Student: This site sets an exposed greasy patch, rich in proline and phenylalanine, among charged arginines and aspartates. How can one antibody surface suit both? The target is a TNase-like domain-containing protein from Alphaproteobacteria.
Target sequence: MAALSCLATDGDTLRCGSERVRLVGIDAPEMPGHCASGRICVKGDPFASRDALSEAMRGKTLTIVRLGKDRYGRTIADVRADGKSLSCAQIKAGQAIYVKKWDNGQTVARQCGE
Starting antibody Fv, heavy chain then light chain: VH: EVQLVQSGAEVKKPGESLNISCKASGYNFTSFYIAWVRQLPGKGLEWMGIILPGTSVTRYSPSFQGQVTISADKSISTAYLQWRSLKASDSAVYYCARNDNKSDYFELWGRGTLVTVSS VL: QSVLTQPPSVSGAPGQRVTISCAGSSSNIGALDYVYWYQQLPGTAPKLLIYGNNKRPSGVPDRFSGSKSGTSASLAITGLQAEDEADYYCQSIDLSNSFYYVFGTGTKVTVL

Tutor: Start with how the model divides the work. Heavy-chain Tyr33, Ile50 and Val57 pack on target Phe47, while heavy-chain Arg59 also pairs with target Asp51. Light-chain Asp33 pairs with target Arg15, light-chain Leu95 covers target Leu7 and Thr9, and light-chain Phe99 lies on target Phe47 and Arg50. Numbering runs straight along each chain. Structures and outcomes alike are computed, not measured: each edit's effect is inferred from how a structure prediction model scores the interface.

Student: First variant: phenylalanine in place of heavy-chain Arg59, plus arginine in place of light-chain Ser98. What happens?

Tutor: It ranks lower, so the parent sequence stays. Arg59 packs on target Phe47, hydrogen-bonds to its backbone and forms a salt bridge with target Asp51. Phenylalanine has no charge to offer that aspartate, a likely part of the loss. The variant's pose is too uncertain to read new contacts, and the light-chain edit may contribute.

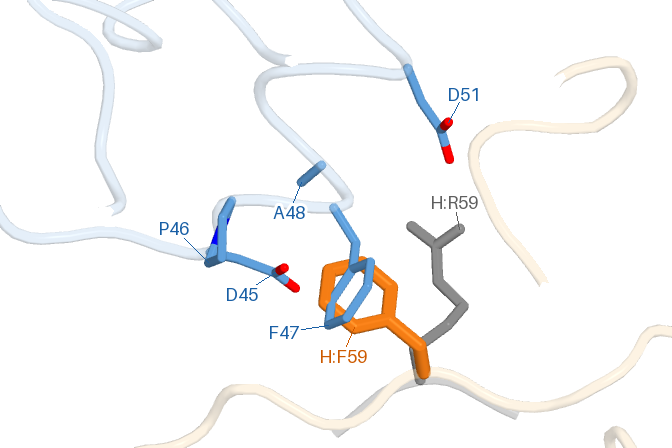
Phenylalanine in place of heavy-chain Arg59, near target Pro46, Phe47 and Asp51; the old side chain is gray, the new one orange and the target blue. Only one of the repeated predictions is pictured each time, with dashes for its possible hydrogen bonds; a bond that most other predictions lack is treated as absent in the text.

Student: Next, glycine in place of heavy-chain Ser103 and tryptophan in place of heavy-chain Asp104?

Tutor: The modelled interaction gets stronger, and both edits carry forward. Yet neither position holds a steady target contact before or after, so the contacts don't explain the gain.

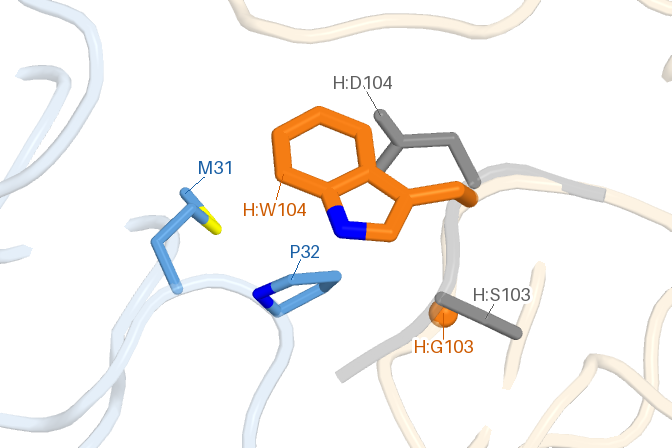
Glycine in place of heavy-chain Ser103 and tryptophan in place of heavy-chain Asp104, near target Met31 and Pro32.

Student: Now glutamate in place of heavy-chain Val57, with lysine in place of heavy-chain Gly103?

Tutor: This is a far poorer predicted binder, and the parent sequence is kept. Val57 packs on target Asp45 and Phe47. Glutamate brings a negative charge close to that aspartate, which probably hurts, but no trustworthy pose emerges and the lysine could share the blame.

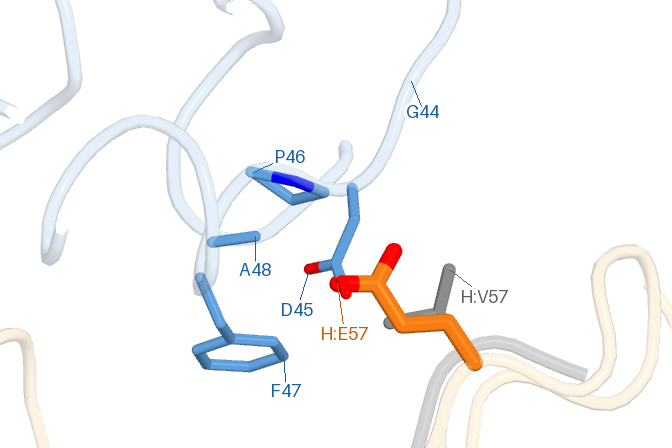
Glutamate in place of heavy-chain Val57, near target Asp45, Pro46 and Phe47.

Student: Would tyrosine in place of heavy-chain Arg59 do, alongside glutamate in place of heavy-chain Gly103?

Tutor: It scores far below the parent sequence and is dropped. Tyrosine is aromatic and polar, but uncharged, so it too cannot replace the salt bridge to target Asp51. That fits the phenylalanine result, although each variant carries a second edit and neither has a reliable pose.

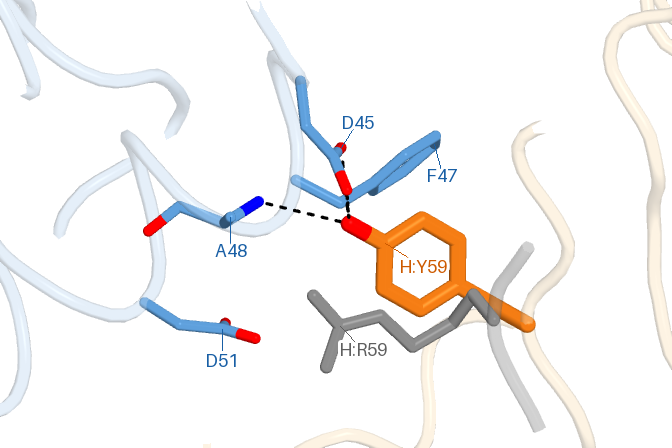
Tyrosine in place of heavy-chain Arg59, near target Phe47 and Asp51.

Student: What about aspartate in place of heavy-chain Leu52, with arginine in place of light-chain Ser98 again?

Tutor: The pair is predicted to impair binding severely, so neither is kept. Leu52 has no steady target contact, and Ser98 only grazes target Arg50 and Asp51. A new arginine there may be repelled by Arg50, but the model is unsure of the pose, and the two effects can't be separated.

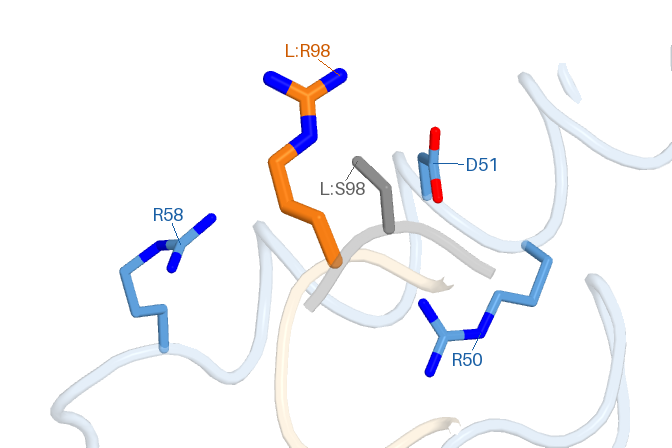
Arginine in place of light-chain Ser98, near target Arg50, Asp51 and Arg58.

Student: And glutamine in place of light-chain Ala31, with tryptophan in place of light-chain Phe99?

Tutor: The modelled interaction gets much weaker, and the parent sequence stands. Phe99 packs on target Phe47 and Arg50, and its backbone bonds to target Asp51. Tryptophan is also aromatic but bulkier, so it may not fit the same space. With no dependable pose, that stays a guess, and the glutamine may matter too.

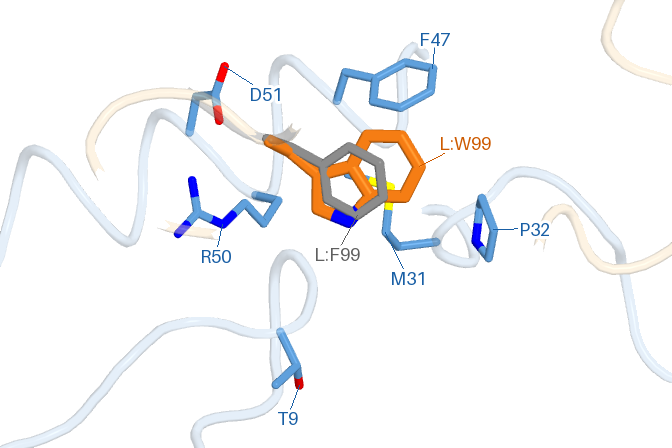
Tryptophan in place of light-chain Phe99, near target Met31, Phe47 and Arg50.

Student: Try serine in place of heavy-chain Asp100 and glycine in place of light-chain Asn97.

Tutor: This variant ranks far higher and becomes the parent sequence. Glycine gives up the asparagine's hydrogen bond to target Arg58 but keeps the backbone bond to target Arg50. Meanwhile heavy-chain Trp104 now packs on target Met31 and hydrogen-bonds to the backbone of target Pro32. Those new contacts plausibly outweigh the lost ones, including Arg59's bond to the Phe47 backbone. Which edit matters more is unresolved.

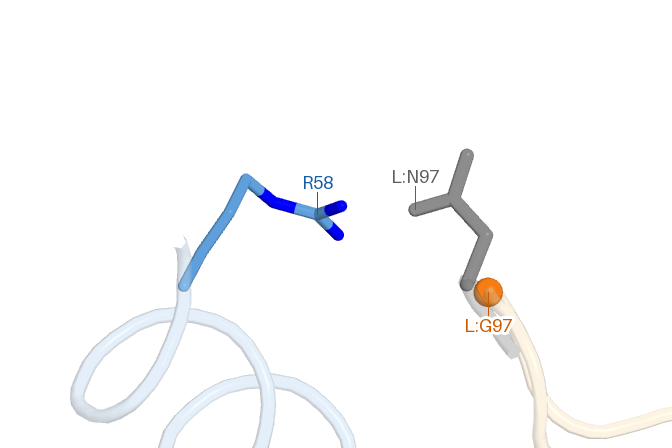
Glycine in place of light-chain Asn97, near target Arg58.

Student: Can those two positions take bulk: leucine in place of heavy-chain Ser100 and tyrosine in place of light-chain Gly97?

Tutor: Together they are predicted to impair binding badly, and both are discarded. Ser100 lightly touches target Gly33, and Gly97 bonds to target Arg50 through its backbone. Larger side chains may crowd these spots, though the pose is too doubtful to show which one does harm.

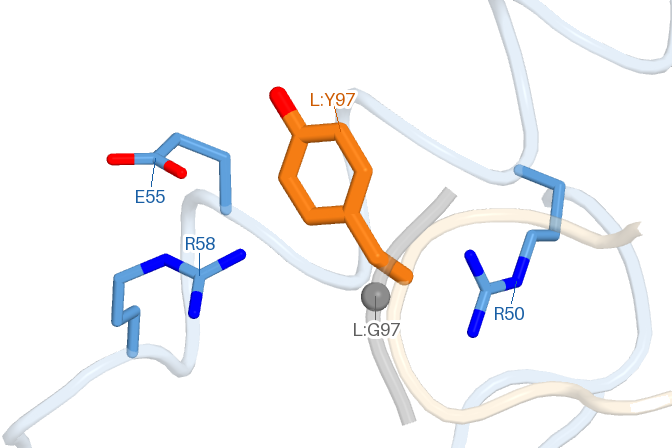
Tyrosine in place of light-chain Gly97, near target Arg50, Glu55 and Arg58.

Student: How about lysine in place of light-chain Asp33, with alanine in place of light-chain Leu95?

Tutor: It falls far below the parent sequence, which is retained. Here the contacts can be read. Lysine puts a positive charge beside target Arg15 where there was a salt bridge. Alanine keeps the backbone bond to target Arg50 but loses the packing on target Leu7 and Thr9. Both losses plausibly count, in unknown shares.

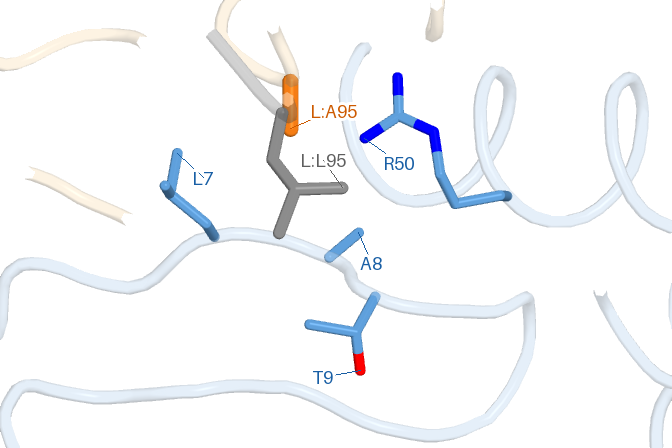
Alanine in place of light-chain Leu95, near target Leu7, Thr9 and Arg50.

Student: Next, isoleucine in place of heavy-chain Val57 and valine in place of light-chain Leu32?

Tutor: This is a better predicted binder, and both edits are carried forward. Isoleucine still packs on target Asp45 and Phe47 and now reaches Pro46 as well, as a slightly larger greasy side chain might. Heavy-chain Ile50 also gains packing on target Pro32. Light-chain position 32 merely brushes target Arg15 either way.

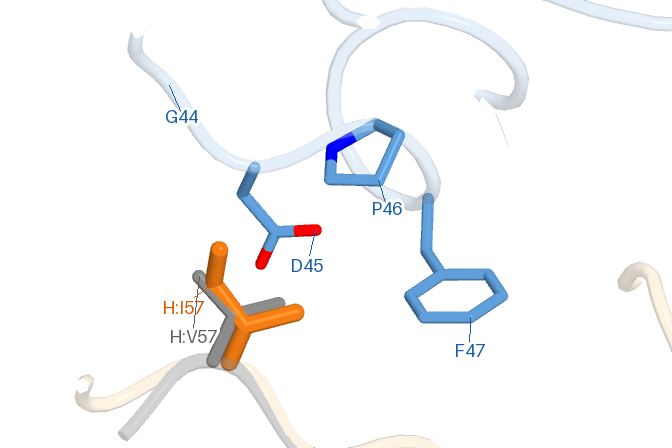
Isoleucine in place of heavy-chain Val57, near target Asp45, Pro46 and Phe47.

Student: Could a small polar residue work at 99: asparagine in place of light-chain Phe99, with threonine in place of light-chain Ser26?

Tutor: It ranks lower, so the parent sequence remains. Phe99 packs on target Met31 and Phe47, while asparagine makes no steady contact. Light-chain Tyr100 moves onto Met31, Phe47 and Arg50, but heavy-chain Tyr33 loses Phe47 and Trp104 loses its bond to Pro32. Tyr100 seems an incomplete substitute.

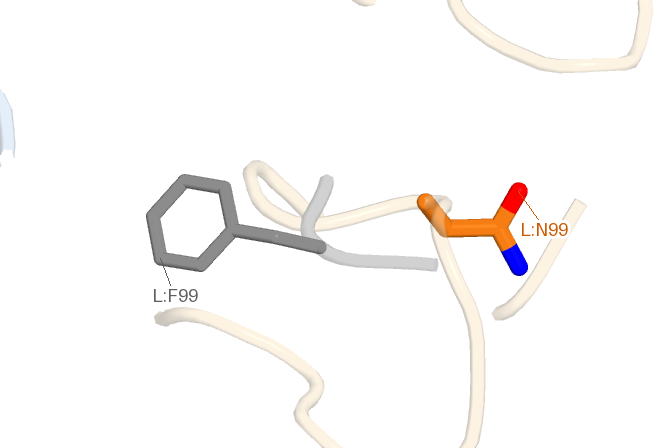
Asparagine in place of light-chain Phe99, with no target residue close enough to be drawn.

Student: And glutamate in place of light-chain Phe99, with tyrosine in place of light-chain Val32?

Tutor: The modelled interaction weakens greatly, and neither edit is kept. Glutamate also loses the packing on Met31 and Phe47, and Tyr100 again steps in. Trp104's bond to Pro32 disappears, as does Ile50's packing there. A charged side chain is probably a poor replacement for a greasy one here, though the tyrosine may add to the damage.

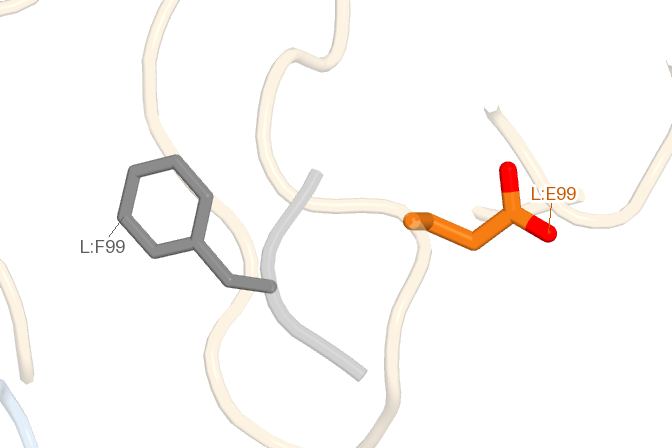
Glutamate in place of light-chain Phe99, with no target residue close enough to be drawn.

Student: Three edits now: serine in place of heavy-chain Thr55, valine in place of light-chain Ile93 and glycine in place of light-chain Ser96?

Tutor: The trio is predicted to improve binding and joins the parent sequence. Only Gly96 comes near the target, lightly touching Leu7 and Arg50. That is too little to explain the gain or to credit one edit.

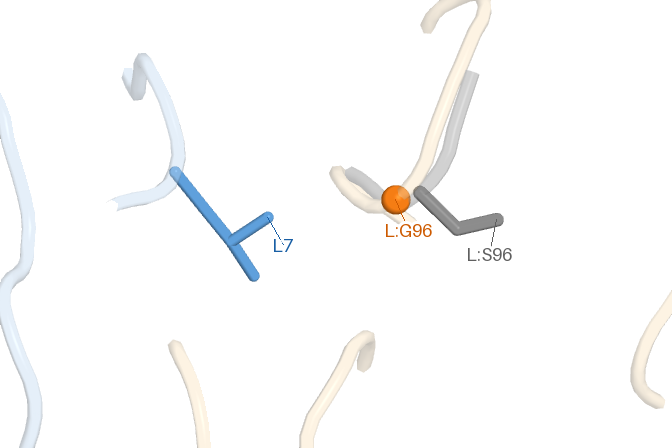
Glycine in place of light-chain Ser96, near target Leu7.

Student: What if serine takes the place of heavy-chain Trp104, with leucine in place of light-chain Val32 and serine in place of light-chain Gly96?

Tutor: That variant scores far below the parent sequence and is rejected. Trp104 packs on target Met31, Pro32 and His34 and bonds to the Pro32 backbone; serine is too small to cover that surface. The light-chain edits restore residues that earlier parent sequences carried, so the tryptophan's loss is the likelier cause, though not an isolated one.

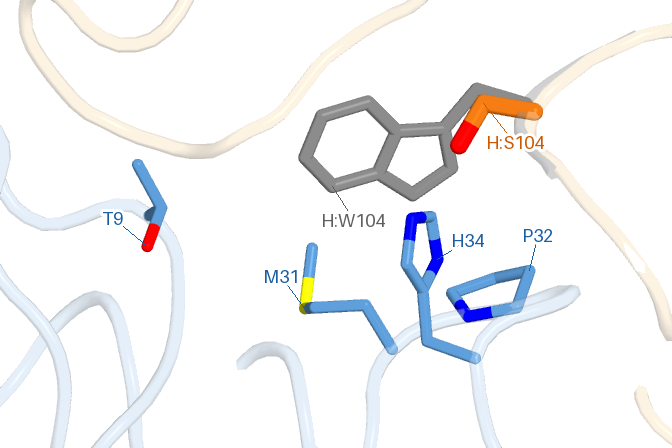
Serine in place of heavy-chain Trp104, near target Met31, Pro32 and His34.

Student: So which sequence ends up on top?

Tutor: The parent sequence from the three-edit variant, which ranks far above the start.
Final antibody Fv, heavy chain then light chain: VH: EVQLVQSGAEVKKPGESLNISCKASGYNFTSFYIAWVRQLPGKGLEWMGIILPGSSITRYSPSFQGQVTISADKSISTAYLQWRSLKASDSAVYYCARNSNKGWYFELWGRGTLVTVSS VL: QSVLTQPPSVSGAPGQRVTISCAGSSSNIGAVDYVYWYQQLPGTAPKLLIYGNNKRPSGVPDRFSGSKSGTSASLAITGLQAEDEADYYCQSVDLGGSFYYVFGTGTKVTVL

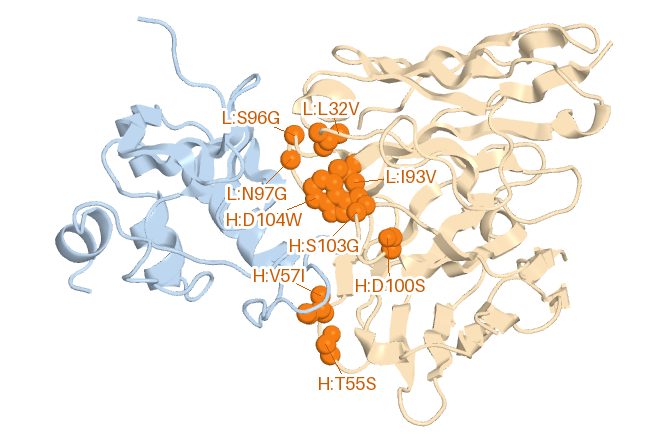
The whole final complex, with the target pale blue, the binder pale orange and the side chains that differ from the start as orange spheres.

Student: What, then, does this target want from a binder?

Tutor: The predictions favor greasy cover over the patch and matched charges around it. On the heavy chain, that means Tyr33, Ile50 and a branched greasy residue at 57 against target Phe47, with Trp104 over Met31, Pro32 and His34. Arg59 should stay to pair with Asp51; both uncharged aromatics tried there rank lower. On the light chain, keep Asp33 for Arg15, Leu95 for Leu7 and Thr9, and Phe99 for Met31 and Phe47, since tryptophan, asparagine and glutamate all do worse at 99. Glycine suits light-chain 97 and heavy-chain 103, where the final model shows a backbone bond to target Gly33.

Avoid acid at heavy-chain 57, positive charge at light-chain 33 and, more tentatively, arginine at light-chain 98 or bulk at light-chain 97. Most of these edits were tried in company, so treat each as a strong hint, not proof. Whether the final design really binds remains unknown.